User: The target is a bacterial 5-hydroxyisourate hydrolase, and the binder is an antibody Fv.

Target sequence: MSTSPITTHVLDTSRGRPAEGVPVVLERLEDSGEAVVLGRGETDADGRLRDLLPPEPRPKPGTYRITFDTGAYFAAHGTTGFYPSVAITFHLRAPEEHHHVPLLLNPYGFSTYRGS

Starting design: VH: QVQLVESGGGVVRPGRSLRLSCAASGFTLRKDEMNWVRQAPGKGLEWVAYIIQPEILRYYRDSVKGRFTISRDDSKNTLYLQMNSLRTEDTAVYYCARYARFDWFRRYGFERMDVWGLGTTVTVSS VL: DIVMTQSPLSLSVTPGEPASISCRSSQSLDLLDPYEALDWYLQKPGHSPQLLIYLASNRASGVPDRFSGSGSGTEYTLKISRVEAEDVGVYYCMQTLRSPYTFGQGTKLEIK

Predicted complex (target, then binder):
């Protein structure tokens, strides 16, 4: 099954479980600094979002930003969190390669990396 | 049935404030892109602001930045436009509108249609 | 800001005849190939605007097939194959590629 060339996975490290229902927005940043909204979704029960973009054509090389509505997620769980949102800006240099940008999230901390 | 109803318009002097409301029924605002669009008397359409996700993205036309704030209240399923420091050039009919962006995996047959309210009139005059 | 320029600004058409409205953008509206971030709206006299065409070429639900949209890059066209009396109003193109979203000036269509 074809998936988006850009994907994410959100783990709630304070609960040791996937973070379901996290709203996510993907943007392409233009050289002018302006953003083009390309896709939206919510993480599924496994904390994954596999359909941000169509599988083809491949995204253009450039600067992209993925933004997680972590505030909405924490509010849905009755948790006070430090982050109303988390935005991760990354380079997409090789359009033929998959770009997985996961988020490890707890109420007062997060980390990200390029996964596979 | 999907419906948008605006309220809160009126006649005010320059420098004053108004808050417009847009009540949605038949769908959940939180999952859609919501816009304010205005039309001055005898003029064309002019986009004012939109909101995607209540806490992530809010966008405004330059002439209203710093004066207008778009927001929504998910518990009331209502979109707002707080208009401060009003100017005579803000005189217009204000529409709220749902913009249904293309779902990449359901490119056709998507049931979300662009829905516009009937508008609420704001008049700013001395 | 992306400037949207419509042509013509006014159009008088005999019923049953075709009409064509063009819209030019100051920048490319390419969102993701083949999708273009360009919509068309009709505002009938005394009414709110209604969506006709989204993503340059897709008819909205309930829109007759006599309406069609085409174009790419910076040039877009709305065509009405056979104009009917109910088509009277002002037609707008709008780009939704990026903020601020911008409309064309509008094209007023009248029946001759």
């Amino acid at each position: 099954m074809s998936t988006s060339p850009i994907t994410t996975h959100v783990l709630d490290t304070s609960r040791g479980r996937p973070a379901e229902g996290v709203p996510v927005v993907l943007e392409r940043l233009e050289d002018s600094g302006e953003a083009v909204v390309l896709g939206r979704g919510e993480t599924d029960a496994d904390g994954r979002l596999r359909d941000l973009l169509p599988p083809e054509p491949r995204p253009k090389p450039g600067t992209y930003r993925i933004t997680f509505d972590t505030g909405a997620y924490f509010a849905a769980h009755g948790t006070t969190g430090f982050y109303p949102s988390v935005a991760i800006t990354f380079h997409l240099r090789a359009p033929e390669e998959h770009h997985h940008v996961p988020l490890l999230l707890n109420p007062y901390g997060f980390s990200t990396y390029r996964g596979s | 049935q999907v419906q948008l109803v605006e309220s809160g318009g009126g006649v005010v002097r320059p420098g004053r404030s108004l808050r417009l409301s847009c009540a949605a029924s038949g769908f959940t605002l939180r999952k859609d892109e919501m816009n304010w669009v205005r039309q001055a008397p005898g003029k064309g359409l002019e986009w004012v602001a939109y909101i995607i996700q209540p806490e992530i993205l809010r966008y405004y036309r330059d002439s209203v930045k710093g004066r207008f704030t778009i927001s929504r209240d998910d518990s009331k399923n209502t979109l707002y436009l707080q208009m401060n420091s009003l100017r005579t050039e803000d005189t217009a009919v204000y529409y709220c509108a749902r913009y249904a962006r293309f779902d990449w995996f359901r490119r056709y047959g998507f049931e979300r249609m662009d829905v516009w309210g009937l508008g609420t009139t704001v008049t700013v005059s001395s | 800001d992306i400037v949207m320029t419509q042509s013509p600004l006014s159009l008088s058409v005999t019923p049953g005849e075709p009409a064509s409205i063009s819209c030019r953008s100051s920048q490319s509206l390419d969102l993701l190939d083949p999708y273009e971030a360009l919509d068309w709206y009709l505002q009938k006299p005394g009414h709110s605007p209604q969506l006709l065409i989204y993503l340059a070429s897709n008819r909205a639900s309930g829109v007759p097939d006599r309406f069609s949209g085409s174009g790419s890059g910076t040039e877009y066209t709305l065509k009405i194959s056979r104009v009917e009396a109910e088509d009277v109003g002002v037609y707008y193109c709008m780009q939704t590629l990026r903020s601020p979203y911008t409309f064309g000036q509008g094209t007023k269509l009248e029946i001759k």

Where does the antibody sit?

Advisor: It covers strands and neighboring loops, where hydrophobic target residues such as V25, V36 and L38 lie among charged ones, including E34, R40 and E42. All structures and effects here come from computation, not experiment. Numbering is sequential along each chain, and antibody residues are marked heavy or light. Each mutant is built on and compared with the template, the best design so far.

User: What do light L31D and R98Y do?

Advisor: Light L31, in CDR-L1, hydrogen-bonds through its backbone to target R28, and light R98, in CDR-L3, forms a salt bridge with target E34. Predicted affinity decreases. No reliable pose emerges, so the lost charge pair is only a possible cause.

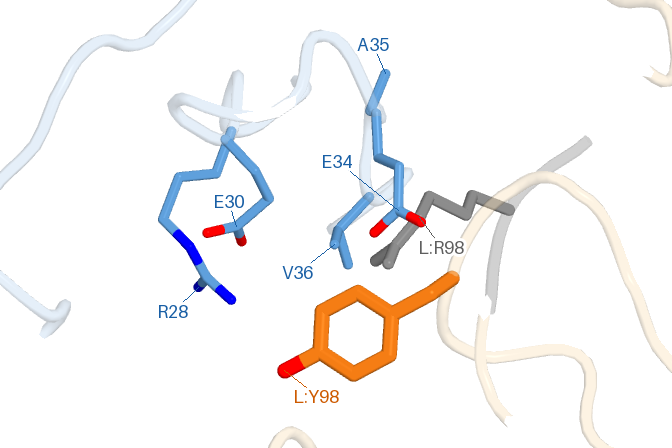
Light R98Y near target E30, E34 and V36, with the old side chain gray, the new one orange and target residues blue. In every panel, a dashed line is a polar contact in that particular model; the text follows the consensus of the predictions, so the two can differ.

User: And heavy P54K?

Advisor: This CDR-H2 proline grazes target D69. Predicted affinity is about the same, and the template stays. Lysine also just brushes that aspartate, forming no salt bridge.

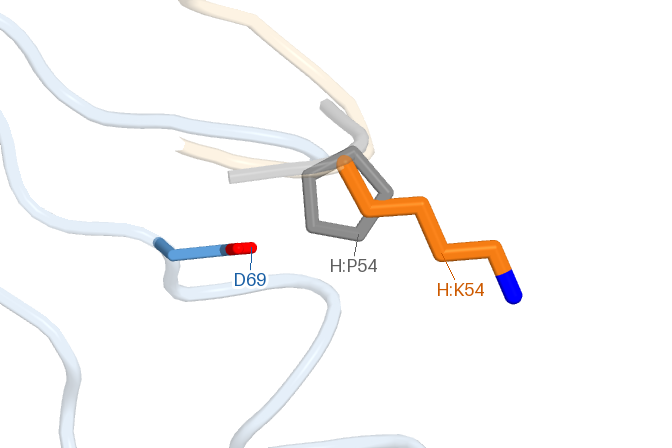
Heavy P54K beside target D69.

User: What about heavy I56T?

Advisor: Heavy I56, in CDR-H2, rests against target T67 and D69. The modelled interface deteriorates. The pose is uncertain, but the smaller, more polar threonine may give up packing that nothing replaces.

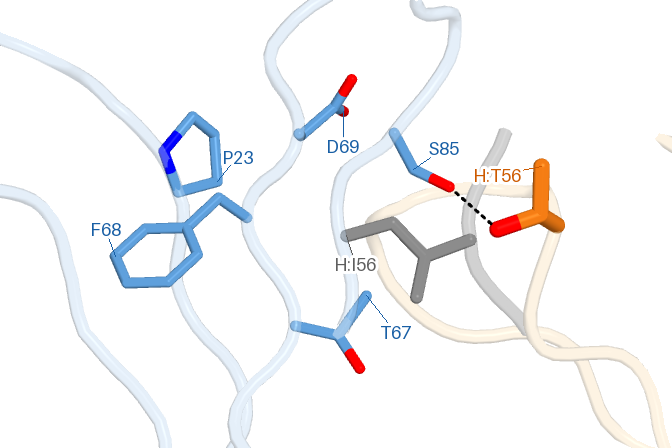
Heavy I56T near target T67, D69 and S85.

User: Suppose heavy I56S comes with light R98G?

Advisor: The isoleucine contacts target T67 and D69, and the arginine pairs with target E34. The predicted effect is strongly negative. There is no dependable pose, though trimming both side chains plausibly removes support from separate patches.

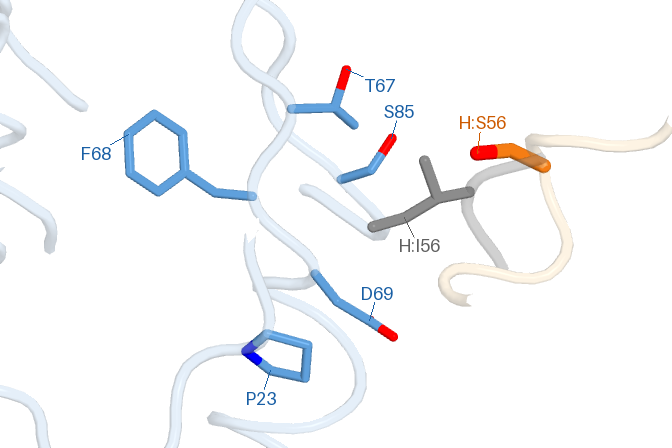
Heavy I56S near target T67, D69 and S85.

User: How do heavy E33D and W104V fare?

Advisor: Heavy E33, in CDR-H1, skims target R40. Heavy W104, in CDR-H3, hydrogen-bonds to the backbone of target L38 and L52 and lies against target P54. Predicted affinity decreases. Aspartate gains a salt bridge to target R40 and valine still meets the proline, but the tryptophan's hydrogen bonds and heavy I56's packing disappear, perhaps outweighing the gains.

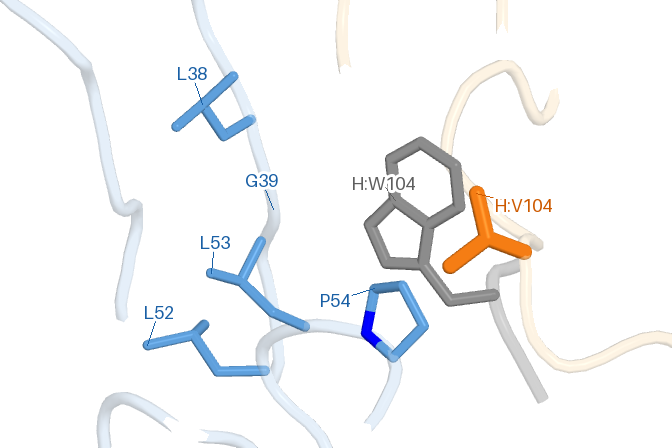
Heavy W104V near target L38, L52 and P54.

User: What happens with heavy Q53F and I56T?

Advisor: In CDR-H2, the glutamine touches target P23, and the isoleucine target T67 and D69. The modelled interface improves, and both edits enter the template. Phenylalanine spreads across target P23, V24, V25, T67 and D69, while threonine only grazes target S85. Since heavy I56T alone is unfavorable, the ring probably supplies the gain by covering this largely nonpolar patch.

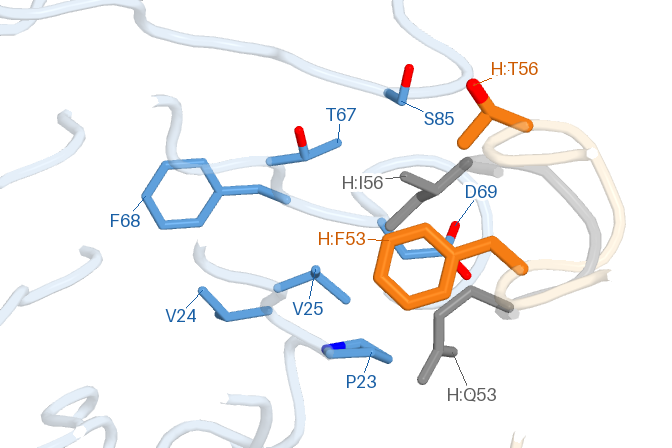
Heavy Q53F and I56T near target P23, V25, T67 and D69.

User: And light L31Q with R98H?

Advisor: The leucine contacts target L38 besides its backbone bond to target R28, and the arginine pairs with target E34. The predicted effect is negative. Glutamine makes only glancing contacts, and histidine offers a hydrogen bond in place of the salt bridge. Either loss could matter.

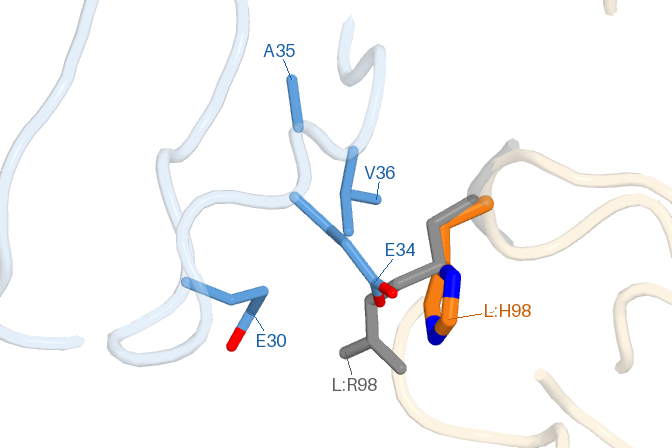
Light R98H near target E30, E34 and V36.

User: What about heavy D32Y with light L31R?

Advisor: Heavy D32, in CDR-H1, brushes target R40, while light L31 meets target R28 and L38. The modelled interface deteriorates. Tyrosine finds no lasting partner, and arginine hydrogen-bonds to the backbone of target V37. Light L32 and L97 lose their hold on target L38 and V36, suggesting disturbed hydrophobic packing.

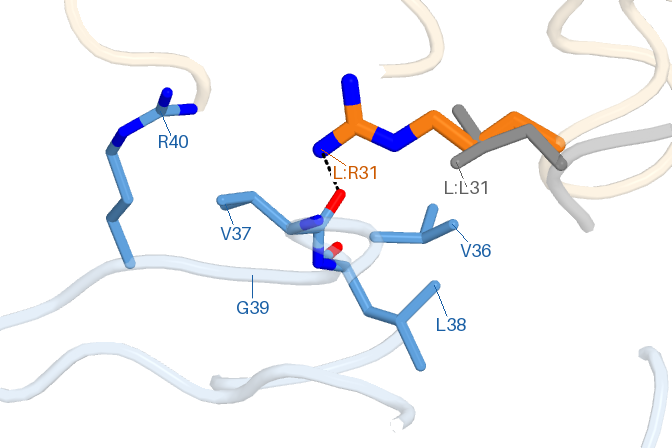
Light L31R near target V36, V37 and L38.

User: What does heavy K31A do?

Advisor: This CDR-H1 lysine forms a salt bridge with target E42. Predicted affinity increases, and the edit joins the template. Alanine settles against target R40, although heavy D74 comes near the like-charged target D69. A short side chain may let the loop fit closer, but the contacts do not clearly explain the gain.

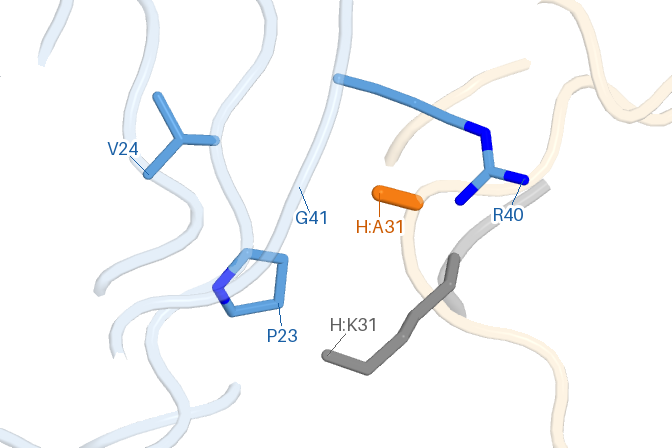
Heavy K31A near target R40 and G41, with the old binder overlaid on the new pose.

User: And heavy P54I?

Advisor: The proline has only a faint contact with target D69. Predicted affinity decreases sharply. Isoleucine covers target P23 to V25 and T67 to D69, while heavy F53 leaves target T67 and D69 for R40 to E42. The two side chains apparently compete for one patch.

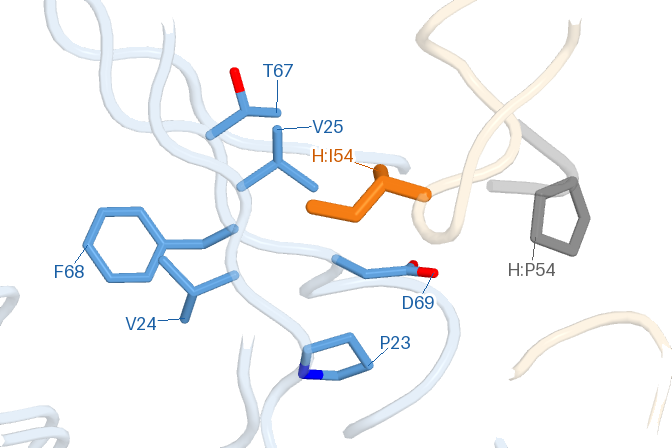
Heavy P54I near target P23, V25 and D69, with the old binder overlaid on the new pose.

User: How about heavy Y50A with light R98N?

Advisor: Heavy Y50, in CDR-H2, skims target V37, and light R98 pairs with target E34. The predicted effect is negative. Alanine makes no stable contact, asparagine only hydrogen-bonds to the glutamate, and heavy Y59 loses its bond to target E27. Both lost charge and lost support for CDR-H2 may contribute.

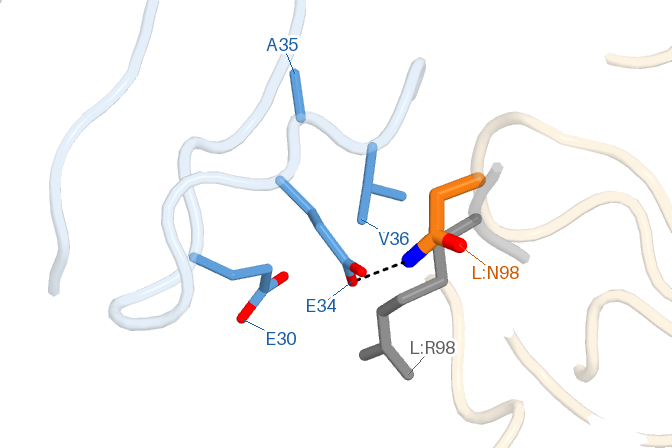
Light R98N near target E30, E34 and V36.

User: What follows from heavy W104G and light A56V?

Advisor: The tryptophan bonds to the backbone of target L38 and L52 and leans on target L53 and P54. Light A56, in CDR-L2, has no regular contact. The modelled interface improves, and the template takes both edits. Glycine grazes target R40 and D51, and valine stays unengaged. Heavy F102 gains a backbone-to-backbone hydrogen bond with target R40, heavy Y59 bonds to target R65, and heavy I52 meets target V37. Removing the bulky ring may let CDR-H3 settle, but neither edit is tested alone.

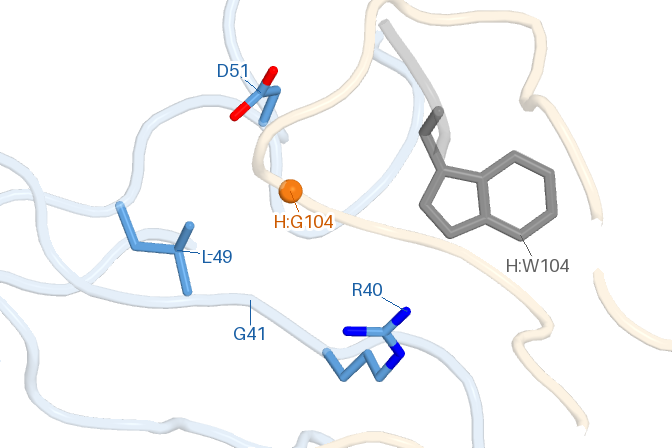
Heavy W104G near target R40 and D51, with the old binder overlaid on the new pose.

User: And heavy P54I with light L32F?

Advisor: The proline brushes target D69, and light L32, in CDR-L1, sits against target L53 and P59. The modelled interface deteriorates greatly. The pose shifts, isoleucine again seems to crowd out heavy F53, and light F32 lies on target P54 and P57 instead.

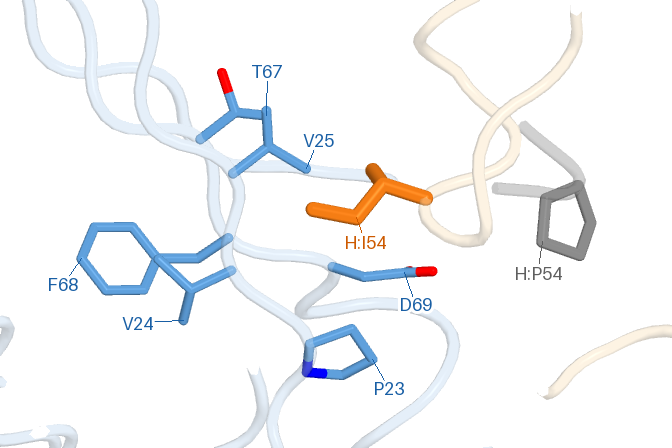
Heavy P54I near target V24, T67 and D69, with the old binder overlaid on the new pose.

User: What about heavy R107G and light L97Y?

Advisor: Heavy R107, in CDR-H3, lacks a consistent partner, and light L97, in CDR-L3, touches target V36. The predicted effect is roughly neutral, so neither is kept. Tyrosine retains that contact and hydrogen-bonds to target R28 and E30. Such bonds may merely replace bonds to water.

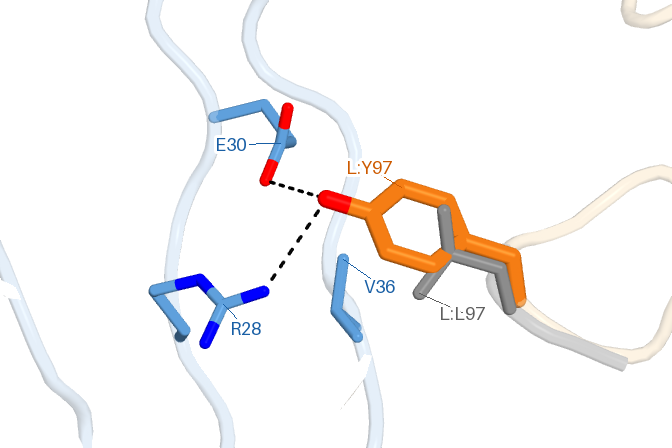
Light L97Y near target R28, E30 and V36.

User: What does heavy P54I do alone on this template?

Advisor: The proline still just grazes target D69. Predicted affinity decreases steeply. No trustworthy pose results, although crowding of heavy F53 remains plausible.

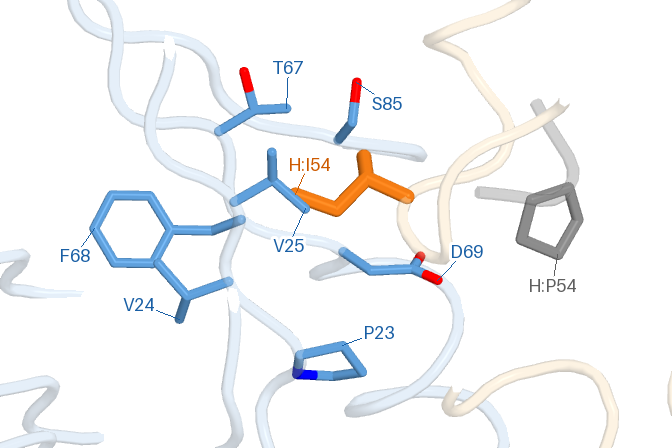
Heavy P54I near target P23, T67 and D69, with the mutant overlaid on the template's pose.

User: And heavy P54I with light S99T?

Advisor: The proline skims target D69, and light S99, in CDR-L3, skims target E34 and A35. The predicted effect is strongly negative. Threonine bonds to the backbone of target A35, but the pose moves, and heavy R30 and D32 lose their salt bridges. Isoleucine intruding around target V25 is the likelier cause.

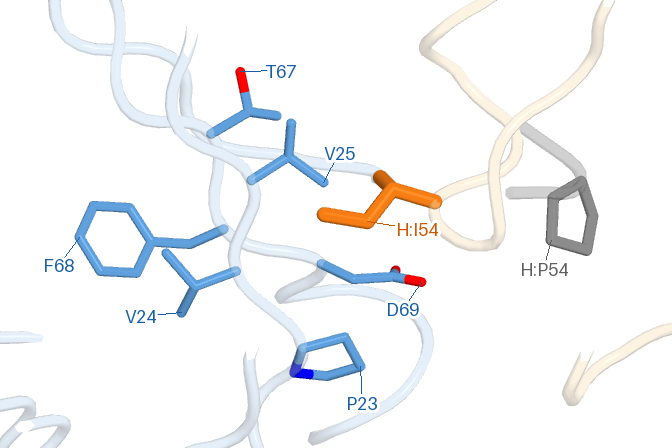
Heavy P54I near target P23, V25 and T67, with the old binder overlaid on the new pose.

User: How do light L32F and S99T fare together?

Advisor: The leucine rests on target L53 and P59, and the serine brushes target E34 and A35. There is a large decrease in predicted affinity. Phenylalanine covers target L53, P54 and P57, light Y35 loses target P57, and threonine hardly reaches the target. The larger ring may disrupt CDR-L1's fit, though its effect is not isolated.

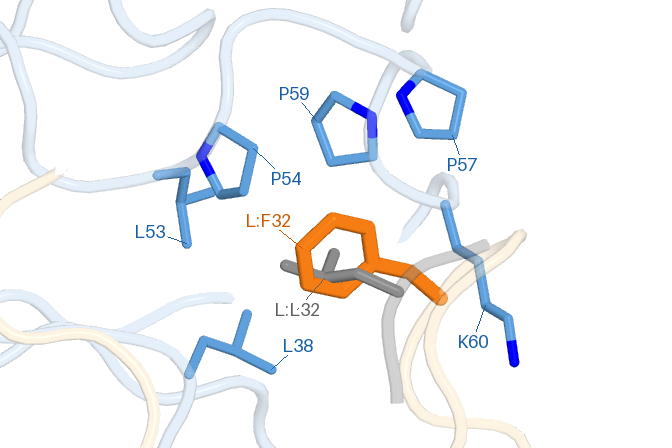
Light L32F near target L53, P54, P57 and P59.

User: Which design is best overall?

Advisor: The template carrying heavy K31A, Q53F, I56T and W104G with light A56V. Its modelled interface is confidently placed and greatly improved over the start.

Final design: VH: QVQLVESGGGVVRPGRSLRLSCAASGFTLRADEMNWVRQAPGKGLEWVAYIIFPETLRYYRDSVKGRFTISRDDSKNTLYLQMNSLRTEDTAVYYCARYARFDGFRRYGFERMDVWGLGTTVTVSS VL: DIVMTQSPLSLSVTPGEPASISCRSSQSLDLLDPYEALDWYLQKPGHSPQLLIYLVSNRASGVPDRFSGSGSGTEYTLKISRVEAEDVGVYYCMQTLRSPYTFGQGTKLEIK

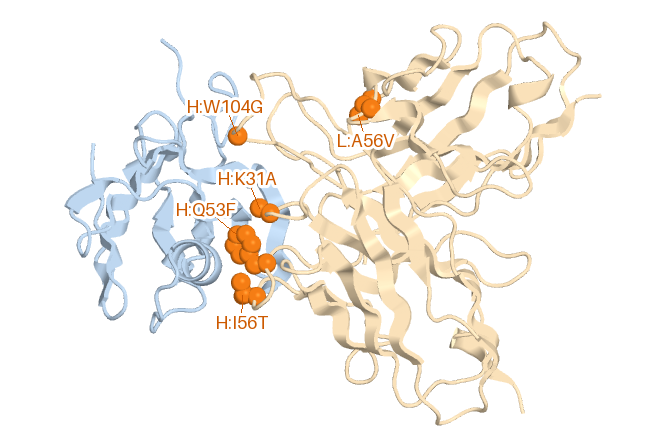
The final complex, with the target pale blue, the binder pale orange and changed side chains as orange spheres.

User: What does this target want from a binder?

Advisor: The predictions favor an aromatic ring at heavy 53 over target P23, V25 and T67, flanked by hydrophobic heavy I52 and L57. Complementary charges surround this packing: heavy R30 with target E42, heavy D32 and D103 with target R40, and light R98 with target E34. Heavy Y59, R101 and F102 add hydrogen bonds.

They also favor alanine at heavy 31, possibly glycine at heavy 104, and leucines at light 31 and 32 against target L38, L53 and P59. They argue against isoleucine at heavy 54 and against shrinking heavy 56 without the neighboring ring. On the evidence of paired edits only, they also disfavor polar or charged residues at light 31, phenylalanine at light 32, and giving up light R98.